The target is the F420-non-reducing hydrogenase iron-sulfur subunit D domain-containing protein.

Target sequence: MANKAPKILVFSTEKISDPAIDLAGLLKMHYPPTVYSIPLRCSSSVKSRWIMHAFEQGFDGVFIAADGTDCSYGESCVDKTAAIIAQTHEMMKAKGIEPARLKMAALCSVCAEPFVKHMKSFYEALSKTPA

Starting nanobody, numbered sequentially along its chain: AVQLQASGGGFVQPGGSLRLSCAASGFTDSIVIRGWFRQAPGKEREFVSYIFLRAGPTYYEDSVKGRFTISRDNSKNTVYLQMNSLRAEDTATYYCAADSEDYDYDGEWDYWGQGTQVTVSS

Folding the sequences together gives this model.
């Protein structure tokens, strides 16, 4: 019996992590085909309700590909993003959603290999985690 | 600022169909998700359907699943709700809404339309 492949939603950034995702595609690097991305101007503009909506829509995992100290909205973008993730983890616990299904990492604009590694690792972890 | 204009409501018999439209105008580049809500008299407003702009996955409230379809027309900056097999319990004011990177408000989406009435009655 075939298991359903985990679906992953990625919130990326237009100037930094989304170019790294595009680079992985241009280099024909392999990562799971059920990864979808939505670019934002800054990772700290992501909203907990968008993350919760993704789980309601049947995504198995949400990944925030944050930008680092080079965020155009300020040097504390990663810290603000981490605070949003912590708030969202509490919302997930309240609804019985495993917090490990939401992950964050900072990526540089040419970090295609790190992105692919994150997607493979996350995909594997989600395959072992009950919904 | 973003303005949303909902239209397409009306009176329809049970089993009938309507298509609602939600046109967006203004500075829409920051919009991430669009959706439809409804509010029946004496009830709280509830989600009906929504769609993420890029990825395109959709969500439907269980009671409308299989009968309603959300879609979009990028050239017109418009989101649609095709409502088929309408029932009396679908009677409500239908609101379109959009959420964005513009504001960080607790609890509510950033932009709301005025609403359009849908009445299903024999």
């Amino acid at each position: 019996m075939a298991n359903k492949a985990p679906k992953i939603l990625v919130f990326s950034t237009e100037k930094i992590s989304d170019p790294a995702i595009d680079l992985a595609g241009l280099l024909k690097m392999h990562y799971p085909p059920t990864v979808y991305s939505i670019p934002l101007r800054c990772s700290s503009s992501v909203k907990s309700r968008w993350i919760m909506h993704a789980f309601e829509q049947g995504f198995d995992g949400v990944f925030i590909a944050a930008d680092g100290t080079d965020c155009s909205y300020g040097e504390s973008c990663v810290d603000k993003t981490a605070a949003i993730i912590a708030q969202t983890h509490e919302m997930m616990k309240a609804k019985g959603i495993e917090p490990a299904r939401l992950k964050m990492a900072a990526l540089c604009s040419v970090c295609a290999e790190p992105f692919v590694k994150h997607m493979k690792s996350f995909y594997e972890a989600l395959s072992k985690t009950p919904a | 600022a973003v303005q949303l204009q909902a239209s397409g409501g009306g009176f329809v018999q049970p089993g009938g169909s309507l298509r609602l439209s939600c046109a967006a105008s203004g500075f829409t580049d920051s919009i991430v998700i669009r959706g439809w809500f409804r509010q029946a008299p004496g009830k709280e407003r509830e989600f009906v359907s929504y769609i993420f702009l890029r990825a395109g996955p959709t969500y439907y409230e269980d009671s409308v699943k299989g009968r309603f379809t959300i879609s979009r027309d990028n050239s017109k900056n418009t989101v649609y709700l095709q409502m088929n097999s309408l029932r009396a319990e679908d009677t409500a004011t239908y609101y379109c809404a959009a959420d964005s990177e513009d504001y960080d408000y607790d609890g509510e989406w950033d932009y709301w339309g005025q609403g359009t009435q849908v009445t299903v009655s024999s």

Every structure and outcome here is a computed prediction, unconfirmed by experiment.

With Phe52 to Tyr in the binder's CDR2, predicted binding goes down relative to the start. The substitution adds a hydroxyl to the ring, but neither version is placed reliably on the target, so contacts cannot explain the drop. The starting nanobody remains the working design, the one each substitution builds on.

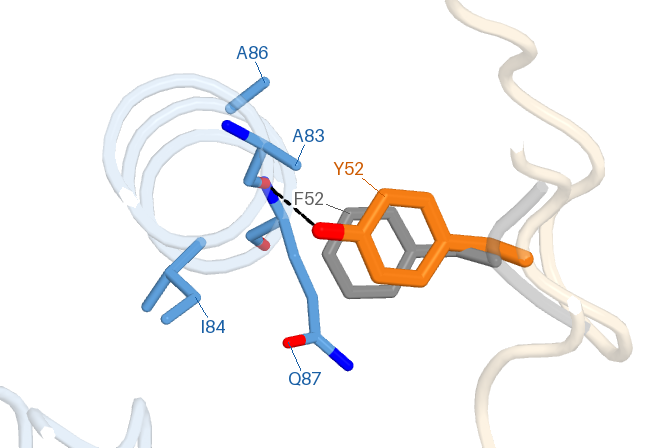
Binder Phe52 to Tyr, with the old side chain in gray, the new one in orange and target Ala83, Ile84, Ala86 and Gln87 in blue. Each close-up shows one of several predicted models, with close polar atoms joined by dashes; a bond that most other predictions lack is treated as absent in the text.

Benchmarked against the working design, Pro57 to Ser in CDR2 ranks lower for predicted binding. Serine generally allows a loop more freedom than proline, but with the binding position still uncertain, the cause is unknown. Pro57 stays.

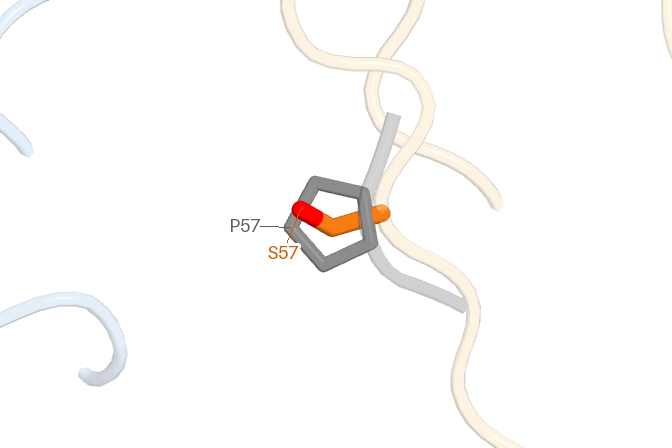
Binder Pro57 to Ser, with no target residue near enough to show.

When CDR2 carries Arg54 to Lys, the binder's hold on the target is predicted to tighten. The complex now takes a defined arrangement, in which Lys54 forms a salt bridge with target Glu14 and rests against target Pro39. Both side chains are positive, so the advantage may lie in how lysine's smaller tip fits. Lys54 enters the working design.

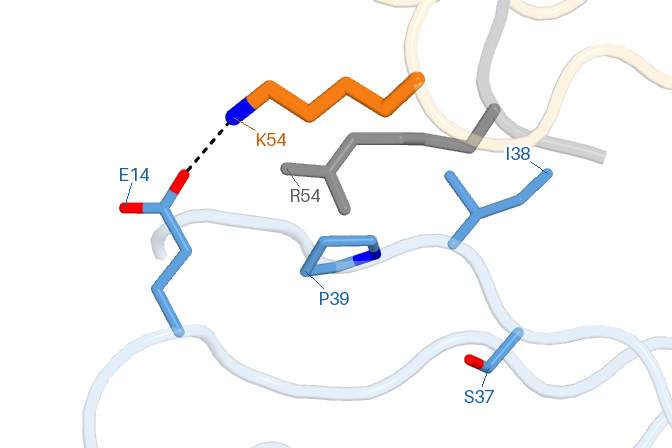
Binder Arg54 to Lys, with target Glu14, Ile38 and Pro39.

A design combining Ser30 to Gly in CDR1, Pro57 to Ile in CDR2 and Tyr103 to Asp in CDR3 is expected to bind more strongly than the working design. Position 30 only grazes target Arg41 either way. Position 57 switches from target Phe59 to Ile38, a natural partner for a branched hydrophobic side chain. Position 103 gives up its backbone hydrogen bond to target Lys47.

Elsewhere, binder Glu101 and Asp102 gain salt bridges with target Arg41, and binder Tyr59 exchanges contact with target Glu56 for His53. Hydrogen bonds from binder Tyr50 to the target's His53 backbone, and from the binder's Tyr105 backbone to target Arg49, disappear. The new charge pairs may outweigh these losses, though no single substitution can be credited. All three are kept.

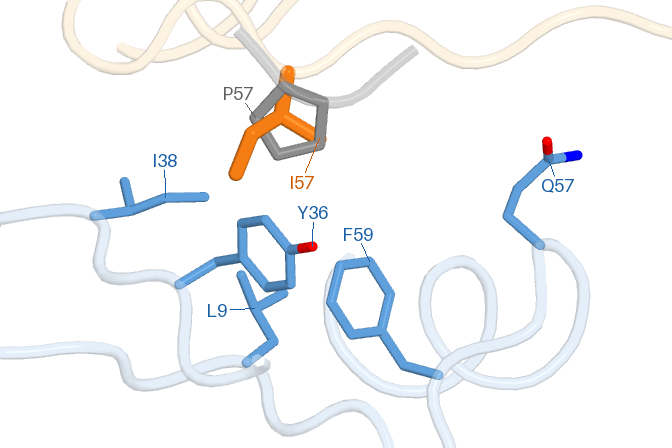
Binder Pro57 to Ile, with target Tyr36, Ile38 and Phe59.

After Glu101 to Met in CDR3, predicted affinity is sharply reduced. The glutamate lies against target Leu40, Arg41 and Ser45, pairs with the charge of Arg41, and hydrogen bonds to Ser45 and the backbones of Arg41 and Cys42. With methionine, the binder has no dependable placement. Methionine is similar in length but uncharged, which suggests that the carboxylate is what matters. Glu101 stays.

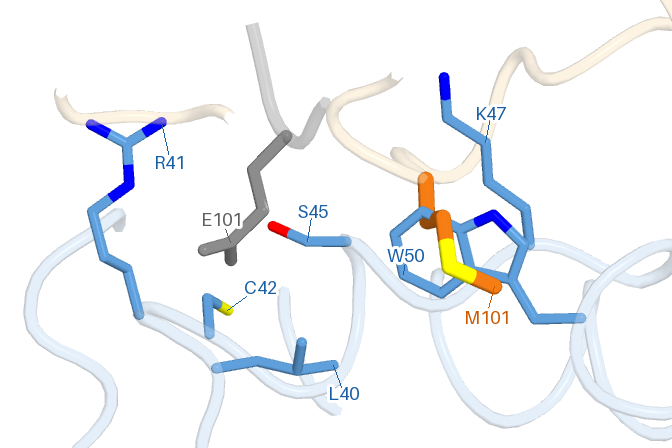
Binder Glu101 to Met, with target Leu40, Arg41, Cys42 and Ser45.

With Phe52 to Met installed in CDR2, the nanobody is modelled as an inferior binder. Phenylalanine touches target Phe11 and Ile38, whereas methionine reaches only Ile38. Its neighbours also rearrange: binder Ile57 trades target Ile38 for Phe59, and binder Tyr59 trades target His53 for Glu56. A flat ring probably supports this hydrophobic patch better than a flexible chain. The substitution is dropped.

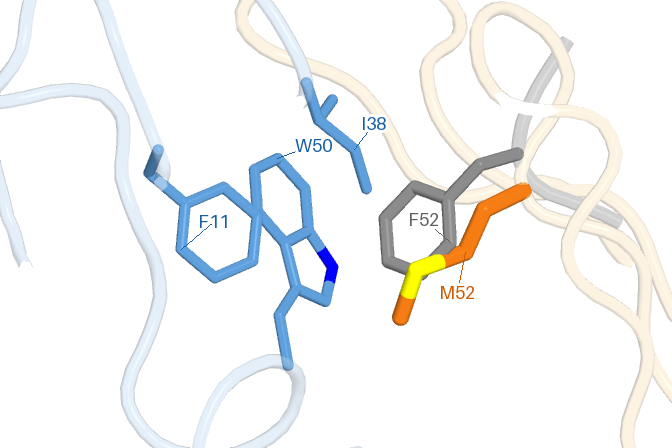
Binder Phe52 to Met, with target Phe11, Ile38 and Trp50.

With Val32 to Ile in CDR1, Phe52 to Pro in CDR2 and Asp99 to Glu in CDR3, computed binding falls steeply. In the working design, Val32 sits against target Leu40 and Trp50, while Asp99 forms salt bridges with target Lys47 and Arg49 and a hydrogen bond with Trp50. The variant yields no trustworthy complex. Two larger side chains may crowd the area around Trp50 while proline removes the ring at 52, but these effects cannot be separated. None is kept.

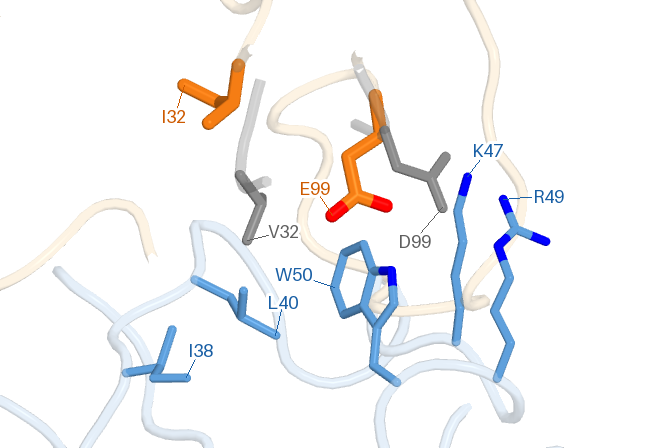
Binder Asp99 to Glu and Val32 to Ile, with target Leu40, Lys47, Arg49 and Trp50.

Against the working design, Ile57 to Tyr in CDR2 with Asp103 to Tyr and Asp110 to Met in CDR3 ranks far lower for predicted binding. The binder's position becomes uncertain. Asp103 only brushes target Lys47, so likelier causes are losing the salt bridge from Asp110 to that lysine, or adding bulk where Ile57 meets target Ile38. The working design stands.

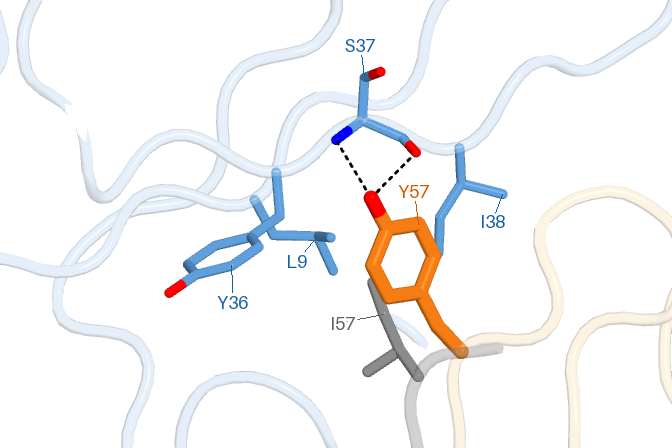
Binder Ile57 to Tyr, with target Leu9, Tyr36 and Ile38.

When CDR3 carries Ser100 to Gln, Glu101 to Arg and Glu108 to Asp, the binder's hold is predicted to loosen greatly. No clear binding arrangement survives. Ser100 and Glu108 bond to target Lys47 and Arg49 through their backbones, which other residues could also do. Suspicion therefore falls on Arg101, which puts a positive charge where target Arg41 had an acidic partner, although this design does not isolate it. All three are discarded.

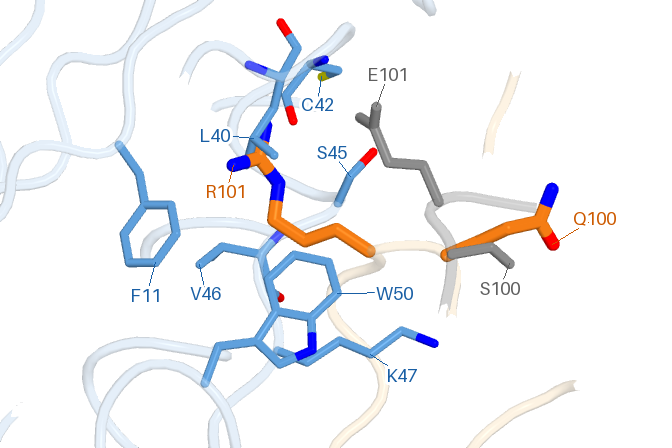
Binder Glu101 to Arg and Ser100 to Gln, with target Leu40, Cys42, Ser45 and Lys47.

A design with only Val32 to Ile in CDR1 is expected to bind less strongly than the working design. Valine nestles against target Leu40 and Trp50, and with one more carbon the binder can no longer be placed with confidence. The space seems to limit size even among hydrophobic residues. Val32 stays.

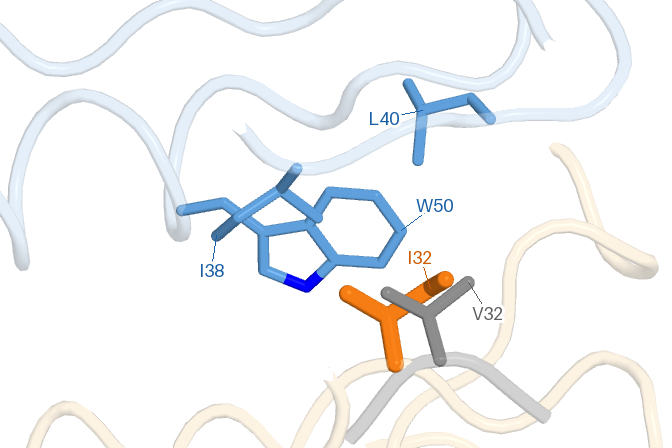
Binder Val32 to Ile, with target Ile38, Leu40 and Trp50.

After Phe52 to Leu in CDR2, with Asp99 to Gly and Gly107 to Tyr in CDR3, predicted affinity is greatly reduced. The design loses the ring facing target Phe11 and the acid linking target Lys47 and Arg49. It also adds bulk at 107, whose backbone bonds to Arg49 in the working design. Any of these could contribute, and the new complex is too uncertain to tell. None carries forward.

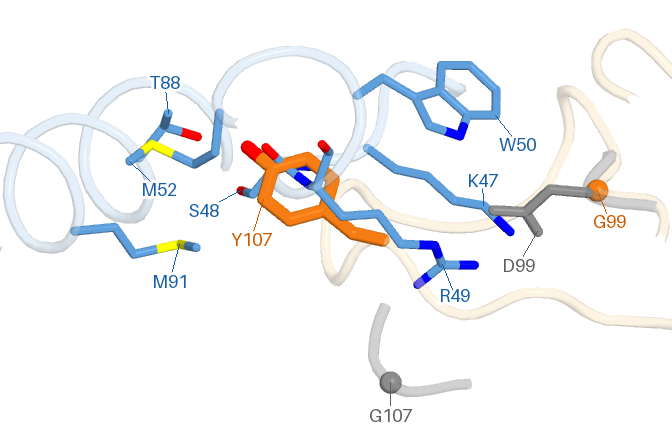
Binder Gly107 to Tyr and Asp99 to Gly, with target Lys47, Ser48, Arg49 and Trp50.

With Glu101 to Met, Asp106 to Ile and Trp109 to Tyr installed in CDR3, the nanobody is modelled as a far poorer binder. It has no settled position, and Met101 alone already causes a large drop. Isoleucine also cannot reproduce the side-chain bonds of Asp106, a hydrogen bond to target Ser48 and a salt bridge with Arg49, while Tyr109 offers that arginine a smaller ring. Their added cost is unknown, and the design is set aside.

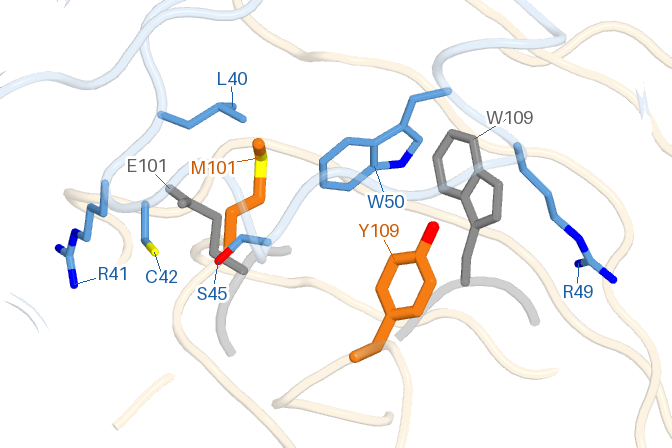
Binder Glu101 to Met and Trp109 to Tyr, with target Arg41, Ser45, Arg49 and Trp50.

With Phe52 to Tyr made in the current CDR2, predicted binding goes up. Tyrosine preserves the ring's contacts with target Phe11 and Ile38, and no new bond explains the gain. The same substitution lowered the prediction for the starting nanobody, so its value appears to depend on the surrounding sequence. Tyr52 joins the working design.

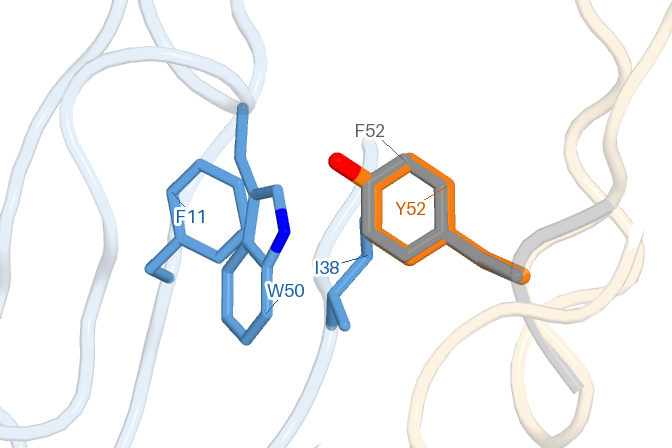
Binder Phe52 to Tyr, with target Phe11, Ile38 and Trp50.

Compared with the working design, Arg34 to Met in CDR1 ranks higher for predicted binding. Neither residue touches the target consistently, and binder Gly107 loses its backbone bond to target Arg49, so contacts do not account for the result. Removing a positive charge might suit a site rich in arginine and lysine. Met34 is kept.

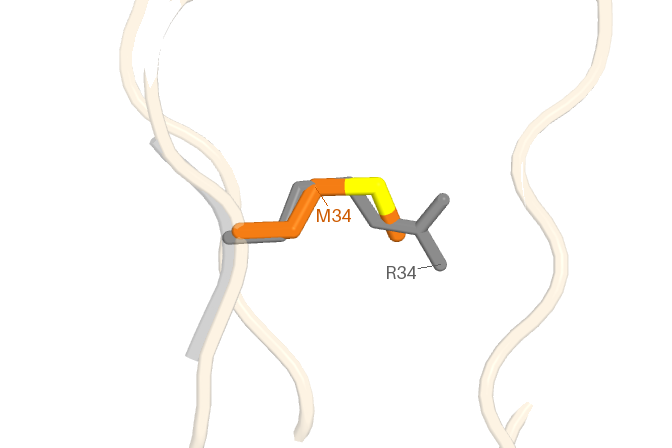
Binder Arg34 to Met, with no target residue near enough to show.

When CDR3 carries Glu108 to Arg, the binder's predicted hold stays about the same. Position 108 keeps its backbone hydrogen bond to target Arg49, probably the reason a charge reversal is tolerated. Nearby changes may cancel out: binder Asp102 and Asp104 gain bonds to target Lys47 and Arg49, respectively, while binder Tyr105 and Asp106 lose contacts. Glu108 stays.

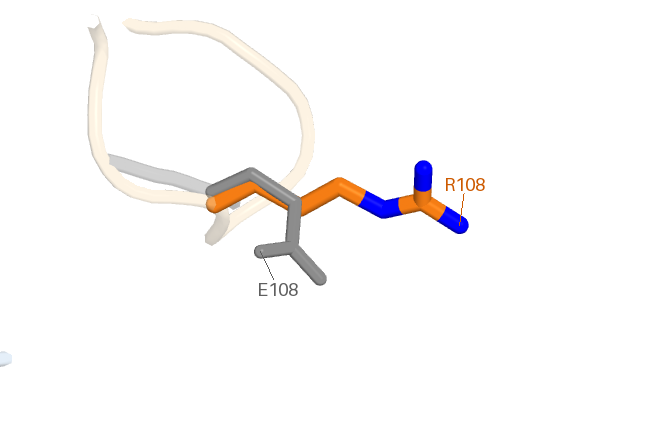
Binder Glu108 to Arg, with no target residue close enough to draw.

A design with Ile33 to Pro in CDR1 is expected to bind about as strongly as the working design. Either nonpolar side chain leans on target Trp50. Binder Asp110 gains a salt bridge with target Arg49, perhaps offsetting lost contacts with target Phe11 and Lys47. Ile33 is retained.

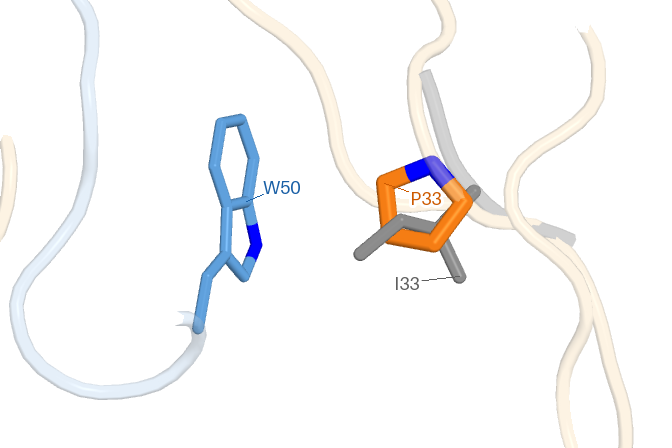
Binder Ile33 to Pro, with target Trp50.

After Tyr50 to Asn and Tyr59 to Leu in CDR2, with Trp109 to Tyr in CDR3, predicted affinity is reduced. Asn50 still hydrogen bonds to target His53 but lacks the ring's packing. Tyr59 spans target His53, Ala54, Gln57 and Phe59, whereas leucine reaches only Gln57, and Tyr109 scarcely meets target Arg49. Binder Tyr60 and Glu101 also lose hydrogen bonds to target Gln57 and Cys42, respectively. Reduced aromatic surface is a plausible shared cause, and none of the substitutions is kept.

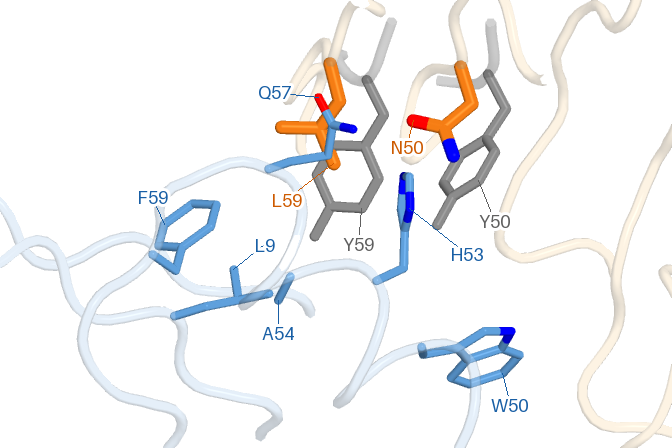
Binder Tyr59 to Leu and Tyr50 to Asn, with target His53, Ala54, Gln57 and Phe59.

The best design overall carries Ser30 to Gly, Arg34 to Met, Phe52 to Tyr, Arg54 to Lys, Pro57 to Ile and Tyr103 to Asp. It is predicted to bind far better than the start, with moderate confidence in the modelled interface.

Final sequence: AVQLQASGGGFVQPGGSLRLSCAASGFTDGIVIMGWFRQAPGKEREFVSYIYLKAGITYYEDSVKGRFTISRDNSKNTVYLQMNSLRAEDTATYYCAADSEDDDYDGEWDYWGQGTQVTVSS

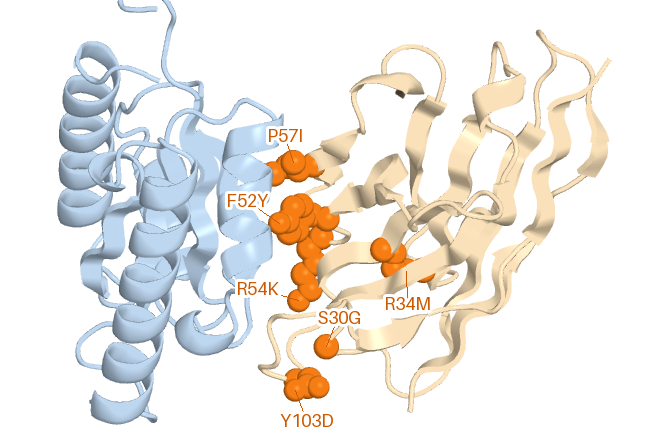
The whole final complex, with the target in pale blue, the binder in pale orange and side chains that differ from the start as orange spheres.

Against this target, the predictions favor an acidic CDR3. Binder Glu101 has the most direct support, pairing with target Arg41 alongside Asp102. Binder Asp99, Asp106 and Asp110 engage the target's Lys47 and Arg49 patch, though they are replaced only in combinations. In CDR2, lysine is favored at 54, opposite target Glu14.

Around these charges, the predictions favor closely fitted packing: valine at binder position 32 against target Leu40 and Trp50, an aromatic ring at 52 (tyrosine in the improved background) against target Phe11 and Ile38, and probably isoleucine at 57 and large aromatics at 50, 59 and 109. Methionine is preferred to arginine at 34, while 33 tolerates proline and 108 arginine. They argue against removing the acids at 99, 101, 106 and 110, enlarging Val32, or trimming the aromatic side chains that cover the target.